# Fitting a nanobody to the toxin YoeB

This site on YoeB, a toxin from the Parcubacteria group, poses a mixed chemical problem. Aromatic and aliphatic side chains, which favor burial away from water, lie close to lysines, whose positive charges need water or a polar partner. A binder has to accommodate both.

Target sequence: MPRINKSSTTPRFEKSFRNLSGEIRKSAEKKIVLFESEFLHPSLKTHKLKGPLSNFWAFSITKSYRVLFRFLKSNEVIYYDIDTHDIYKK

Starting nanobody (VHH) sequence: QVQLQESGGGLVQAGGSLRLSCAVSGISVSDVIMYWYRQAPGKQRELVAIIPEPDVIYYADSAKGRFTISRDNTKNTVYLQMDNLKPEDTAVYYCNARDRSTDYWGQGTQVTVSS

Predicted starting complex, target first:
């Protein structure tokens, strides 16, 4: 199973994460743990973005919330943001 | 309609090399996660390699150091270079494209390694 051994965040991600409701934040924490242990797990729907964000990837936390990220190396990612569909706008 | 077609399989003596190709149409290899799997008779399909980005690559332990996955976005093709082949590498090799929750599979190419 491919795993993420090292992760970092941006100031945007940190701010967005702090602003999540307690319920969504708990879901985000659980999904990030799953993502780092098994980033290809079907429930995450991990995918590369198209258009203006084509250098980024996303995975699902809930039906509406996504984490925006990039690969830095094979086992390393940086989390850019966490938000609803607005994440794809900026 | 997404279509994946593997080629490059065949019969090779132990210690030899083969290069598999997976030609993809209907979707860009740069927009999806590309995989190689293999399945020997009577065994479960097993992961061989994954290439989410040209420079982000994962190998199963059985493939590390002997196999190299790569892709060519201009040809929309993914490759598996297999070196120092062993009889236990004998299997049908499949490429797979994953777009979110949807998987697309090729028909497979047979690799047979004789001792």
């Amino acid at each position: 199973m491919p795993r993420i051994n090292k992760s970092s965040t941006t100031p945007r991600f940190e701010k967005s994460f702090r602003n999540l409701s307690g319920e969504i934040r708990k879901s985000a924490e659980k999904k990030i743990v799953l993502f780092e242990s098994e980033f290809l797990h079907p429930s995450l729907k991990t995918h590369k973005l198209k258009g203006p964000l084509s250098n980024f990837w996303a995975f699902s936390i809930t039906k509406s919330y996504r984490v925006l990220f990039r690969f830095l190396k094979s086992n390393e990612v940086i989390y850019y943001d966490i938000d609803t569909h607005d994440i794809y706008k900026k | 309609q997404v279509q994946l077609q593997e080629s490059g399989g065949g019969l090779v003596q132990a210690g030899g090399s083969l290069r598999l190709s997976c030609a993809v149409s209907g979707i860009s290899v740069s927009d999806v996660i590309m995989y190689w799997y293999r399945q020997a008779p009577g065994k479960q399909r097993e992961l061989v390699a994954i290439i989410p980005e040209p420079d982000v690559i994962y190998y199963a332990d059985s493939a590390k150091g002997r196999f190299t996955i790569s892709r060519d976005n201009t040809k929309n093709t993914v490759y598996l270079q297999m070196d120092n082949l062993k009889p236990e590498d004998t299997a049908v090799y499949y490429c797979n494209a994953r777009d979110r929750s949807t998987d697309y599979w090729g028909q497979g190419t047979q690799v047979t390694v004789s001792s």

Every structure and outcome here comes from a computer prediction, with nothing measured in a laboratory. Residues are numbered sequentially along each chain, not by an antibody scheme.

At the start, all three of the nanobody's binding loops reach YoeB. CDR1 meets target Leu40, Lys50 and Trp57, CDR2 covers a surface that includes target Pro2, Phe39, Trp57, Phe71 and Ser74, and CDR3 reaches target Leu40 and His47. Each design is made from and compared with the baseline, meaning the best design so far.

## Y58D

What happens when aspartate replaces the binder's Tyr58 in CDR2?

Computed binding goes down sharply. Tyr58 rests against target Pro2, Phe39 and Ser74 and hydrogen-bonds to the Ser74 backbone. The variant cannot be placed reliably, so its contacts are unknown, but a short, charged side chain is probably a poor substitute for a ring on this largely nonpolar surface. Tyrosine stays.

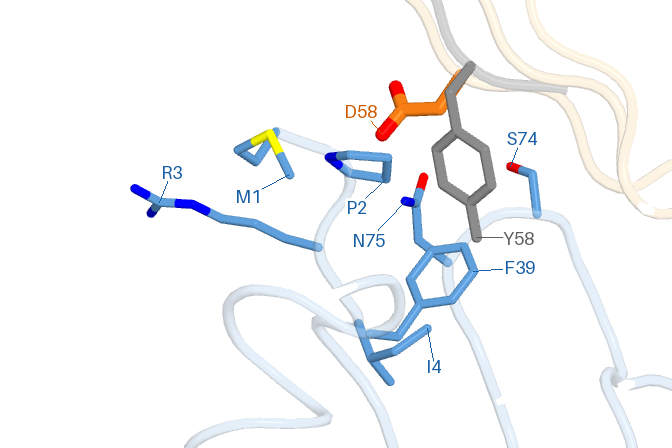
Y58D is shown with the old side chain in gray, the new one in orange, and target Met1, Pro2, Arg3, Ile4, Phe39, Ser74 and Asn75 in blue. The close-ups each come from a single predicted structure, whose polar contacts are dashed; a bond that most other predictions lack is treated as absent in the text.

## P52D and R98W

How does the binder fare with P52D in CDR2 and R98W in CDR3 together?

It comes out far behind in the prediction, and both are dropped. In the baseline, binder Pro52 lies against target Trp57 and Phe71, while binder Arg98 hydrogen-bonds to the backbone of target Leu40. No dependable complex emerges for the variant. Burying a charge or losing that hydrogen bond could be responsible, but the effects cannot be separated.

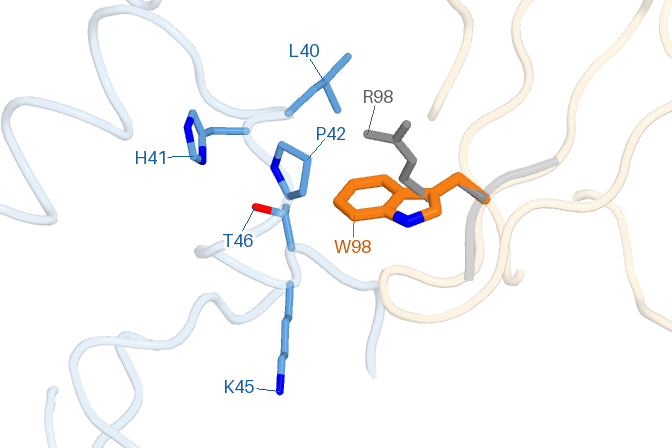
R98W is laid onto the earlier design's pose, beside target Leu40, His41, Pro42, Lys45 and Thr46.

## I57N

What does a polar asparagine do in place of the binder's Ile57 in CDR2?

Computed binding goes down, so isoleucine remains. Ile57 makes a backbone hydrogen bond to target Ser74, which asparagine could in principle also make. With the variant's placement uncertain, the contacts do not explain the loss.

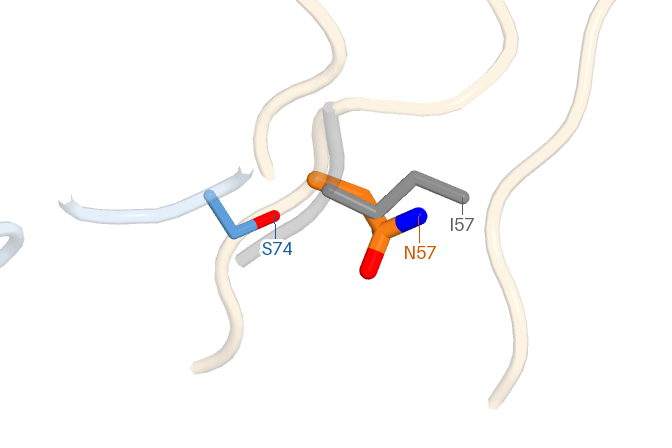
I57N appears with target Ser74.

## R100G

What follows when the binder's Arg100 in CDR3 becomes glycine?

This design falls behind in the prediction and is set aside. Arg100 lies against target His47 and hydrogen-bonds to it. Glycine has no side chain to offer and may also loosen the loop, although no trustworthy structure of the variant complex is available to check this.

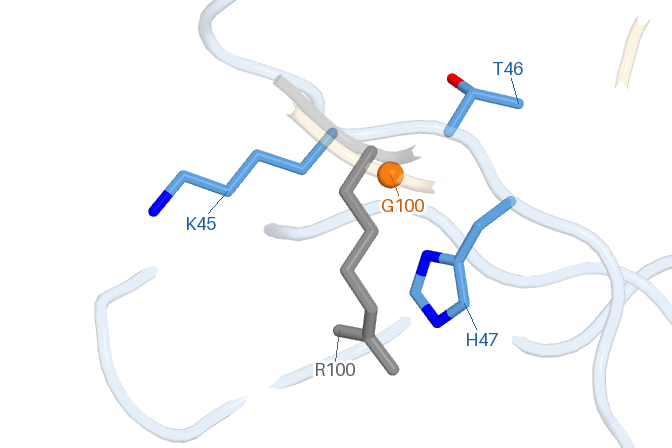
R100G is shown near target Lys45, Thr46 and His47.

## D55R

How does reversing the charge of the binder's Asp55 in CDR2 play out?

Computed binding is about level, and the baseline stands. Aspartate and arginine alike only graze target Ser74, suggesting an exposed position open to either charge. Elsewhere, binder Glu53 loses its salt bridge to target Lys48 without an evident net cost.

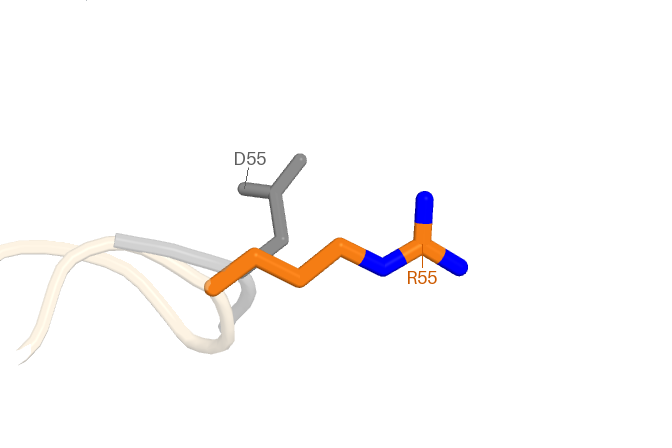
D55R is shown with no target residue close enough to draw.

## P52L

What is the effect of leucine in place of the binder's Pro52?

The design comes out ahead in the prediction and becomes the baseline. Leu52 keeps proline's contacts with target Trp57 and Phe71 and also reaches target Phe39, so it plausibly fills this aromatic patch more fully. Contacts around target Ser74 shift as well: binder Asp55 gains a backbone hydrogen bond to it, binder Val56 and Tyr58 stop packing against it, and Tyr58 loses its hydrogen bond there.

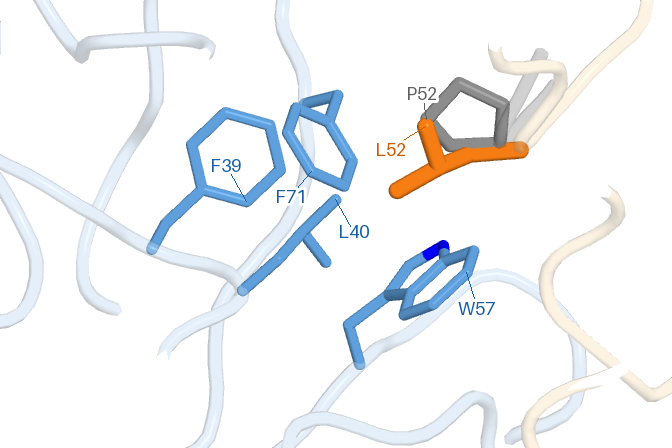
P52L sits among target Phe39, Leu40, Trp57 and Phe71.

## I33V

With Leu52 in place, what comes of shortening the binder's Ile33 in CDR1 to valine?

Predicted binding goes down, and isoleucine is retained. Ile33 rests on target Trp57 in this baseline. Valine touches both Trp57 and target Leu40, and binder Tyr58 recovers its packing and hydrogen bond with target Ser74. These apparent gains leave the decline unexplained.

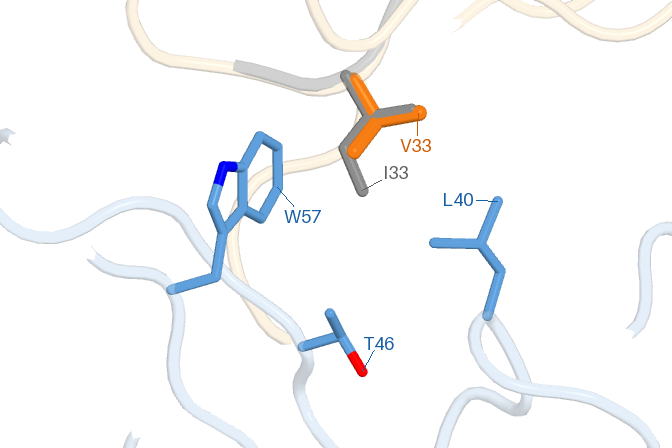
I33V is drawn with target Leu40, Thr46 and Trp57.

## D55V

Where does valine in place of the binder's Asp55 leave the design?

It ends up behind in the prediction and is not kept. The backbone hydrogen bond to target Ser74 survives, and binder Tyr58 regains its contacts with that serine, so lost contacts are no explanation. A branched, nonpolar residue may suit this part of the loop less well than a charged one.

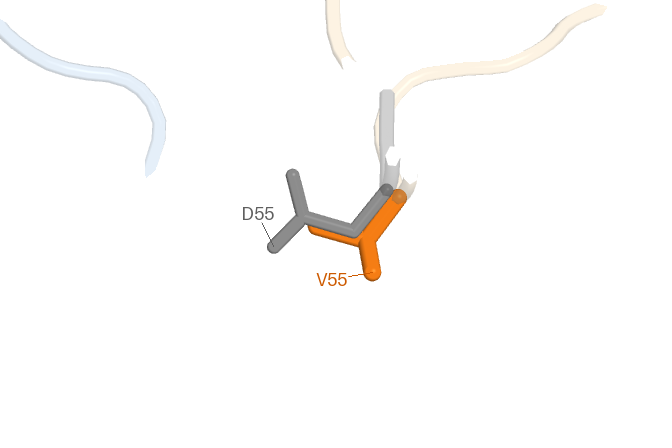
D55V appears without any target residue in drawing range.

## S30E

Does glutamate in place of the binder's Ser30 in CDR1 make a difference?

Computed binding hardly moves, so serine stays. Ser30 makes a backbone hydrogen bond to target Lys48, whereas glutamate merely brushes that lysine and forms no salt bridge, despite their opposite charges. Binder Arg98 regains its hydrogen bond to the backbone of target Leu40, which may offset the loss.

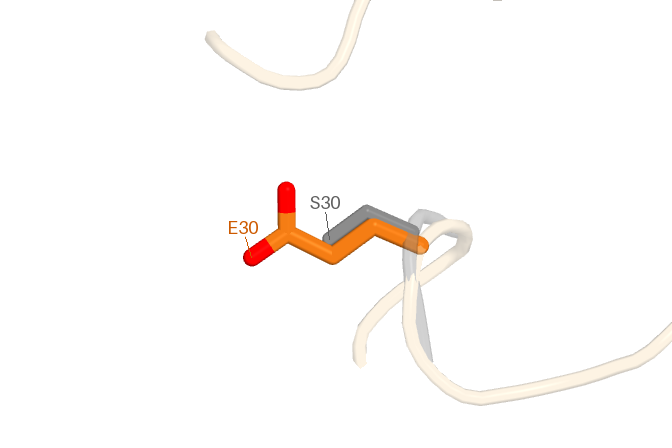
S30E is pictured with no target residue near enough to include.

## D55L and Y58D

What results from combining D55L and Y58D in the binder's CDR2?

Predicted binding drops steeply, and neither is carried forward. In the baseline, binder Asp55 makes a backbone hydrogen bond to target Ser74, and binder Tyr58 leans on target Pro2. The variant has no reliable bound arrangement. Y58D was very costly alone and may suffice to explain this, leaving the leucine's effect unknown.

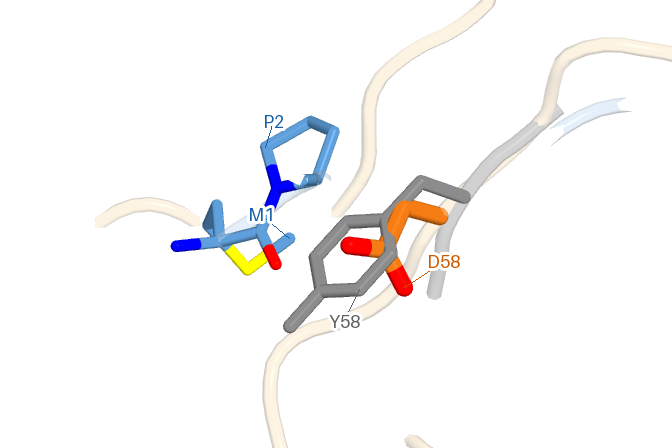
Y58D is shown beside target Met1 and Pro2.

## D55E

What if the binder's Asp55 is lengthened to glutamate?

The prediction is roughly a tie, and aspartate remains. Glutamate preserves both the negative charge and the backbone hydrogen bond to target Ser74. Together with the arginine and valine designs, this suggests that polarity matters more here than length or sign of charge.

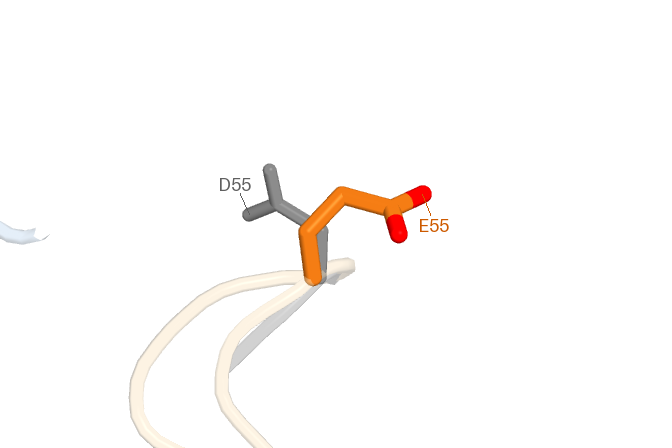
D55E is displayed with no target residue close enough to appear.

## S101G

How does the design respond when the binder's Ser101 in CDR3 becomes glycine?

Computed binding goes down, leaving the baseline unchanged. Serine makes only glancing contact with target Lys45, and glycine has no consistent contact with YoeB, although binder Val56 regains packing against target Ser74. Such small changes hardly explain the result, and added loop flexibility is one possible cause.

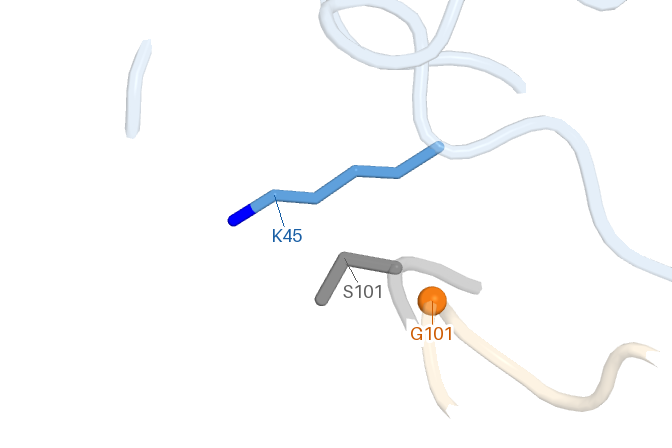
S101G appears next to target Lys45.

## L52E

What does exchanging the binder's Leu52 for glutamate do?

It puts the design far behind in the prediction, so leucine stays. Leu52 nestles against target Phe39, Trp57 and Phe71, while the variant finds no convincing position on YoeB. A carboxylate among those rings would probably have to shed water with no positive partner to compensate.

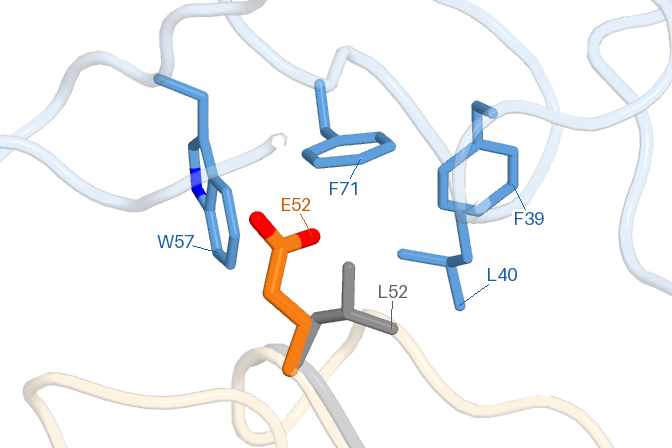
L52E is laid onto the earlier design's pose, with target Phe39, Leu40, Trp57 and Phe71.

## I50L

How does leucine compare with its isomer, the binder's Ile50 in CDR2?

Computed binding falls a long way, and the substitution is discarded. Ile50 fits against target Pro2 and Leu40, but the leucine variant cannot be positioned with confidence. Because the two side chains match in size and are similarly hydrophobic, the position of the branch probably matters.

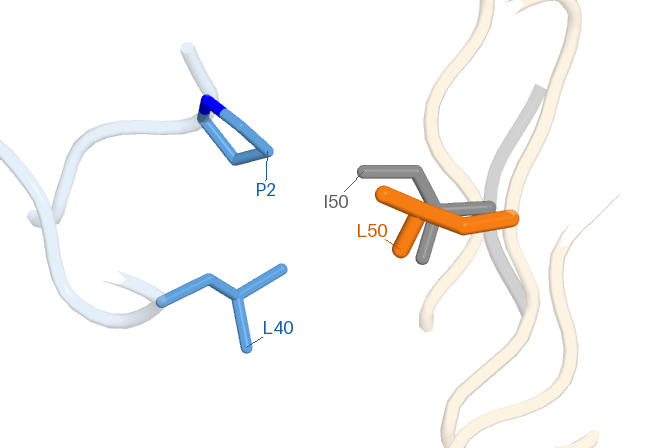
I50L is drawn with target Pro2 and Leu40.

## L52F

What happens with an aromatic phenylalanine in place of the binder's Leu52?

The design trails far behind in the prediction, and leucine is kept. Leucine's packing against target Phe39, Trp57 and Phe71 gives way to an uncertain complex. Phenylalanine is suitably nonpolar, so its larger, rigid ring is the likely difficulty.

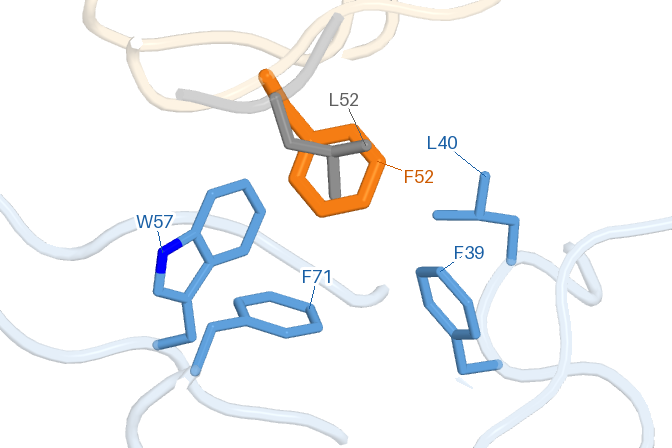
L52F is shown with target Phe39, Leu40, Trp57 and Phe71.

## Y58H

How does histidine perform in place of the binder's Tyr58?

Computed binding goes up, and Y58H joins P52L in the baseline. Tyrosine's packing had narrowed to target Pro2. Histidine lies against target Pro2, Phe39 and Ser74 and hydrogen-bonds to the Ser74 backbone, although binder Leu52 loses contact with Phe39. A compact polar ring seems to fit better here, while retaining the flat packing surface that aspartate lacks.

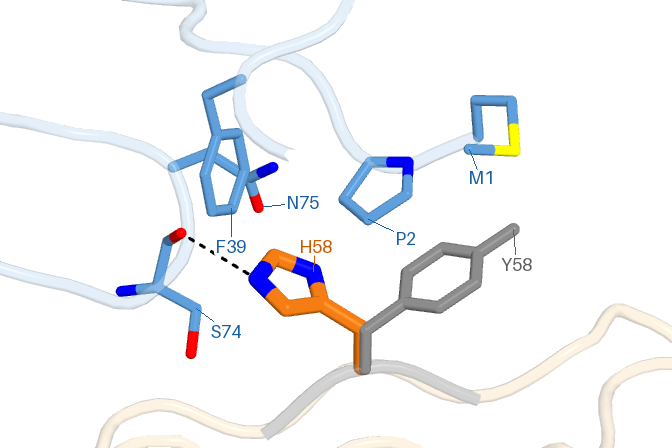
Y58H appears with target Met1, Pro2, Phe39, Ser74 and Asn75.

## I33F

What comes of enlarging the binder's Ile33 to phenylalanine?

The prediction places this design far behind, so Ile33 remains. Isoleucine sits against target Trp57, and the variant yields no dependable binding geometry. The ring may crowd that tryptophan. Since the smaller valine also loses ground, the position appears selective for size and shape.

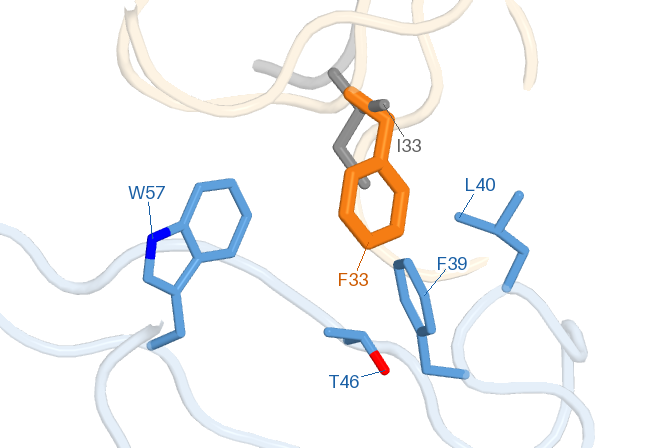
I33F is pictured with target Phe39, Leu40, Thr46 and Trp57.

## Y35F

What is the result of removing the hydroxyl from the binder's Tyr35 in CDR1?

This design comes out ahead in the prediction, and Y35F enters the baseline. Both rings rest on target Leu40, and elsewhere binder Leu52 recovers its contact with target Phe39. The hydroxyl has no hydrogen bond to YoeB, so removing it may make the ring easier to bury beside a nonpolar side chain.

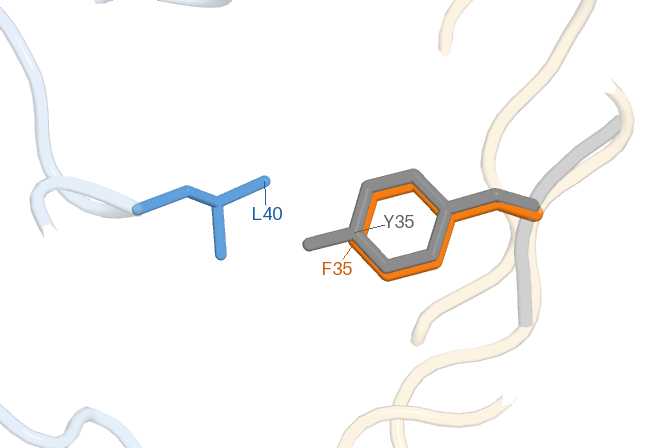
Y35F is shown against target Leu40.

## D31Q and S101E

How does the binder do with D31Q in CDR1 and S101E in CDR3?

Computed binding goes up, and both are kept. Binder Asp31 lies against target Lys50, whereas glutamine only skims target Lys48, Leu49 and Lys50. Binder Glu101 turns serine's faint contact with target Lys45 into packing and a salt bridge. That charge pair is a plausible source of the gain, but neither substitution is tested alone, so neither can be credited.

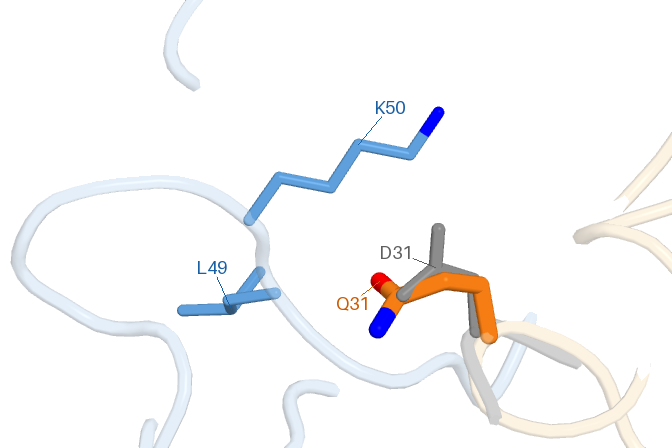
D31Q is drawn with target Leu49 and Lys50.

## What YoeB wants from a binder

The best design overall carries D31Q, Y35F, P52L, Y58H and S101E. It comes out far ahead of the start in the prediction, with a confidently modelled interface.

Final sequence: QVQLQESGGGLVQAGGSLRLSCAVSGISVSQVIMFWYRQAPGKQRELVAIILEPDVIHYADSAKGRFTISRDNTKNTVYLQMDNLKPEDTAVYYCNARDRETDYWGQGTQVTVSS

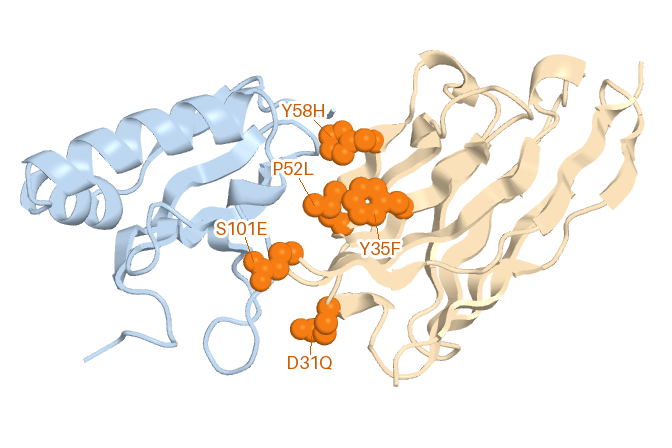
The whole final complex shows the target in pale blue, the binder in pale orange, and side chains that differ from the start as orange spheres.

The predictions favor a closely fitted nonpolar center. Binder Leu52 meets target Phe39, Trp57 and Phe71, binder Ile33 meets Trp57, and binder Ile50 and Phe35 cover target Leu40. Binder position 58 does best with a ring, with histidine preferred for the surface around target Pro2 and Ser74.

Around that center, the favored design is polar. Binder Arg100 engages target His47, and binder Glu101 pairs with target Lys45, though its benefit is seen only alongside binder Gln31. Binder position 55 accepts either charge.

The predictions argue against acidic residues at binder positions 52 and 58, phenylalanine at 33 or 52, glycine at 100 or 101, valine at 55 and asparagine at 57. Even I33V and I50L lower computed binding, so the center appears to need the right shape as well as hydrophobicity.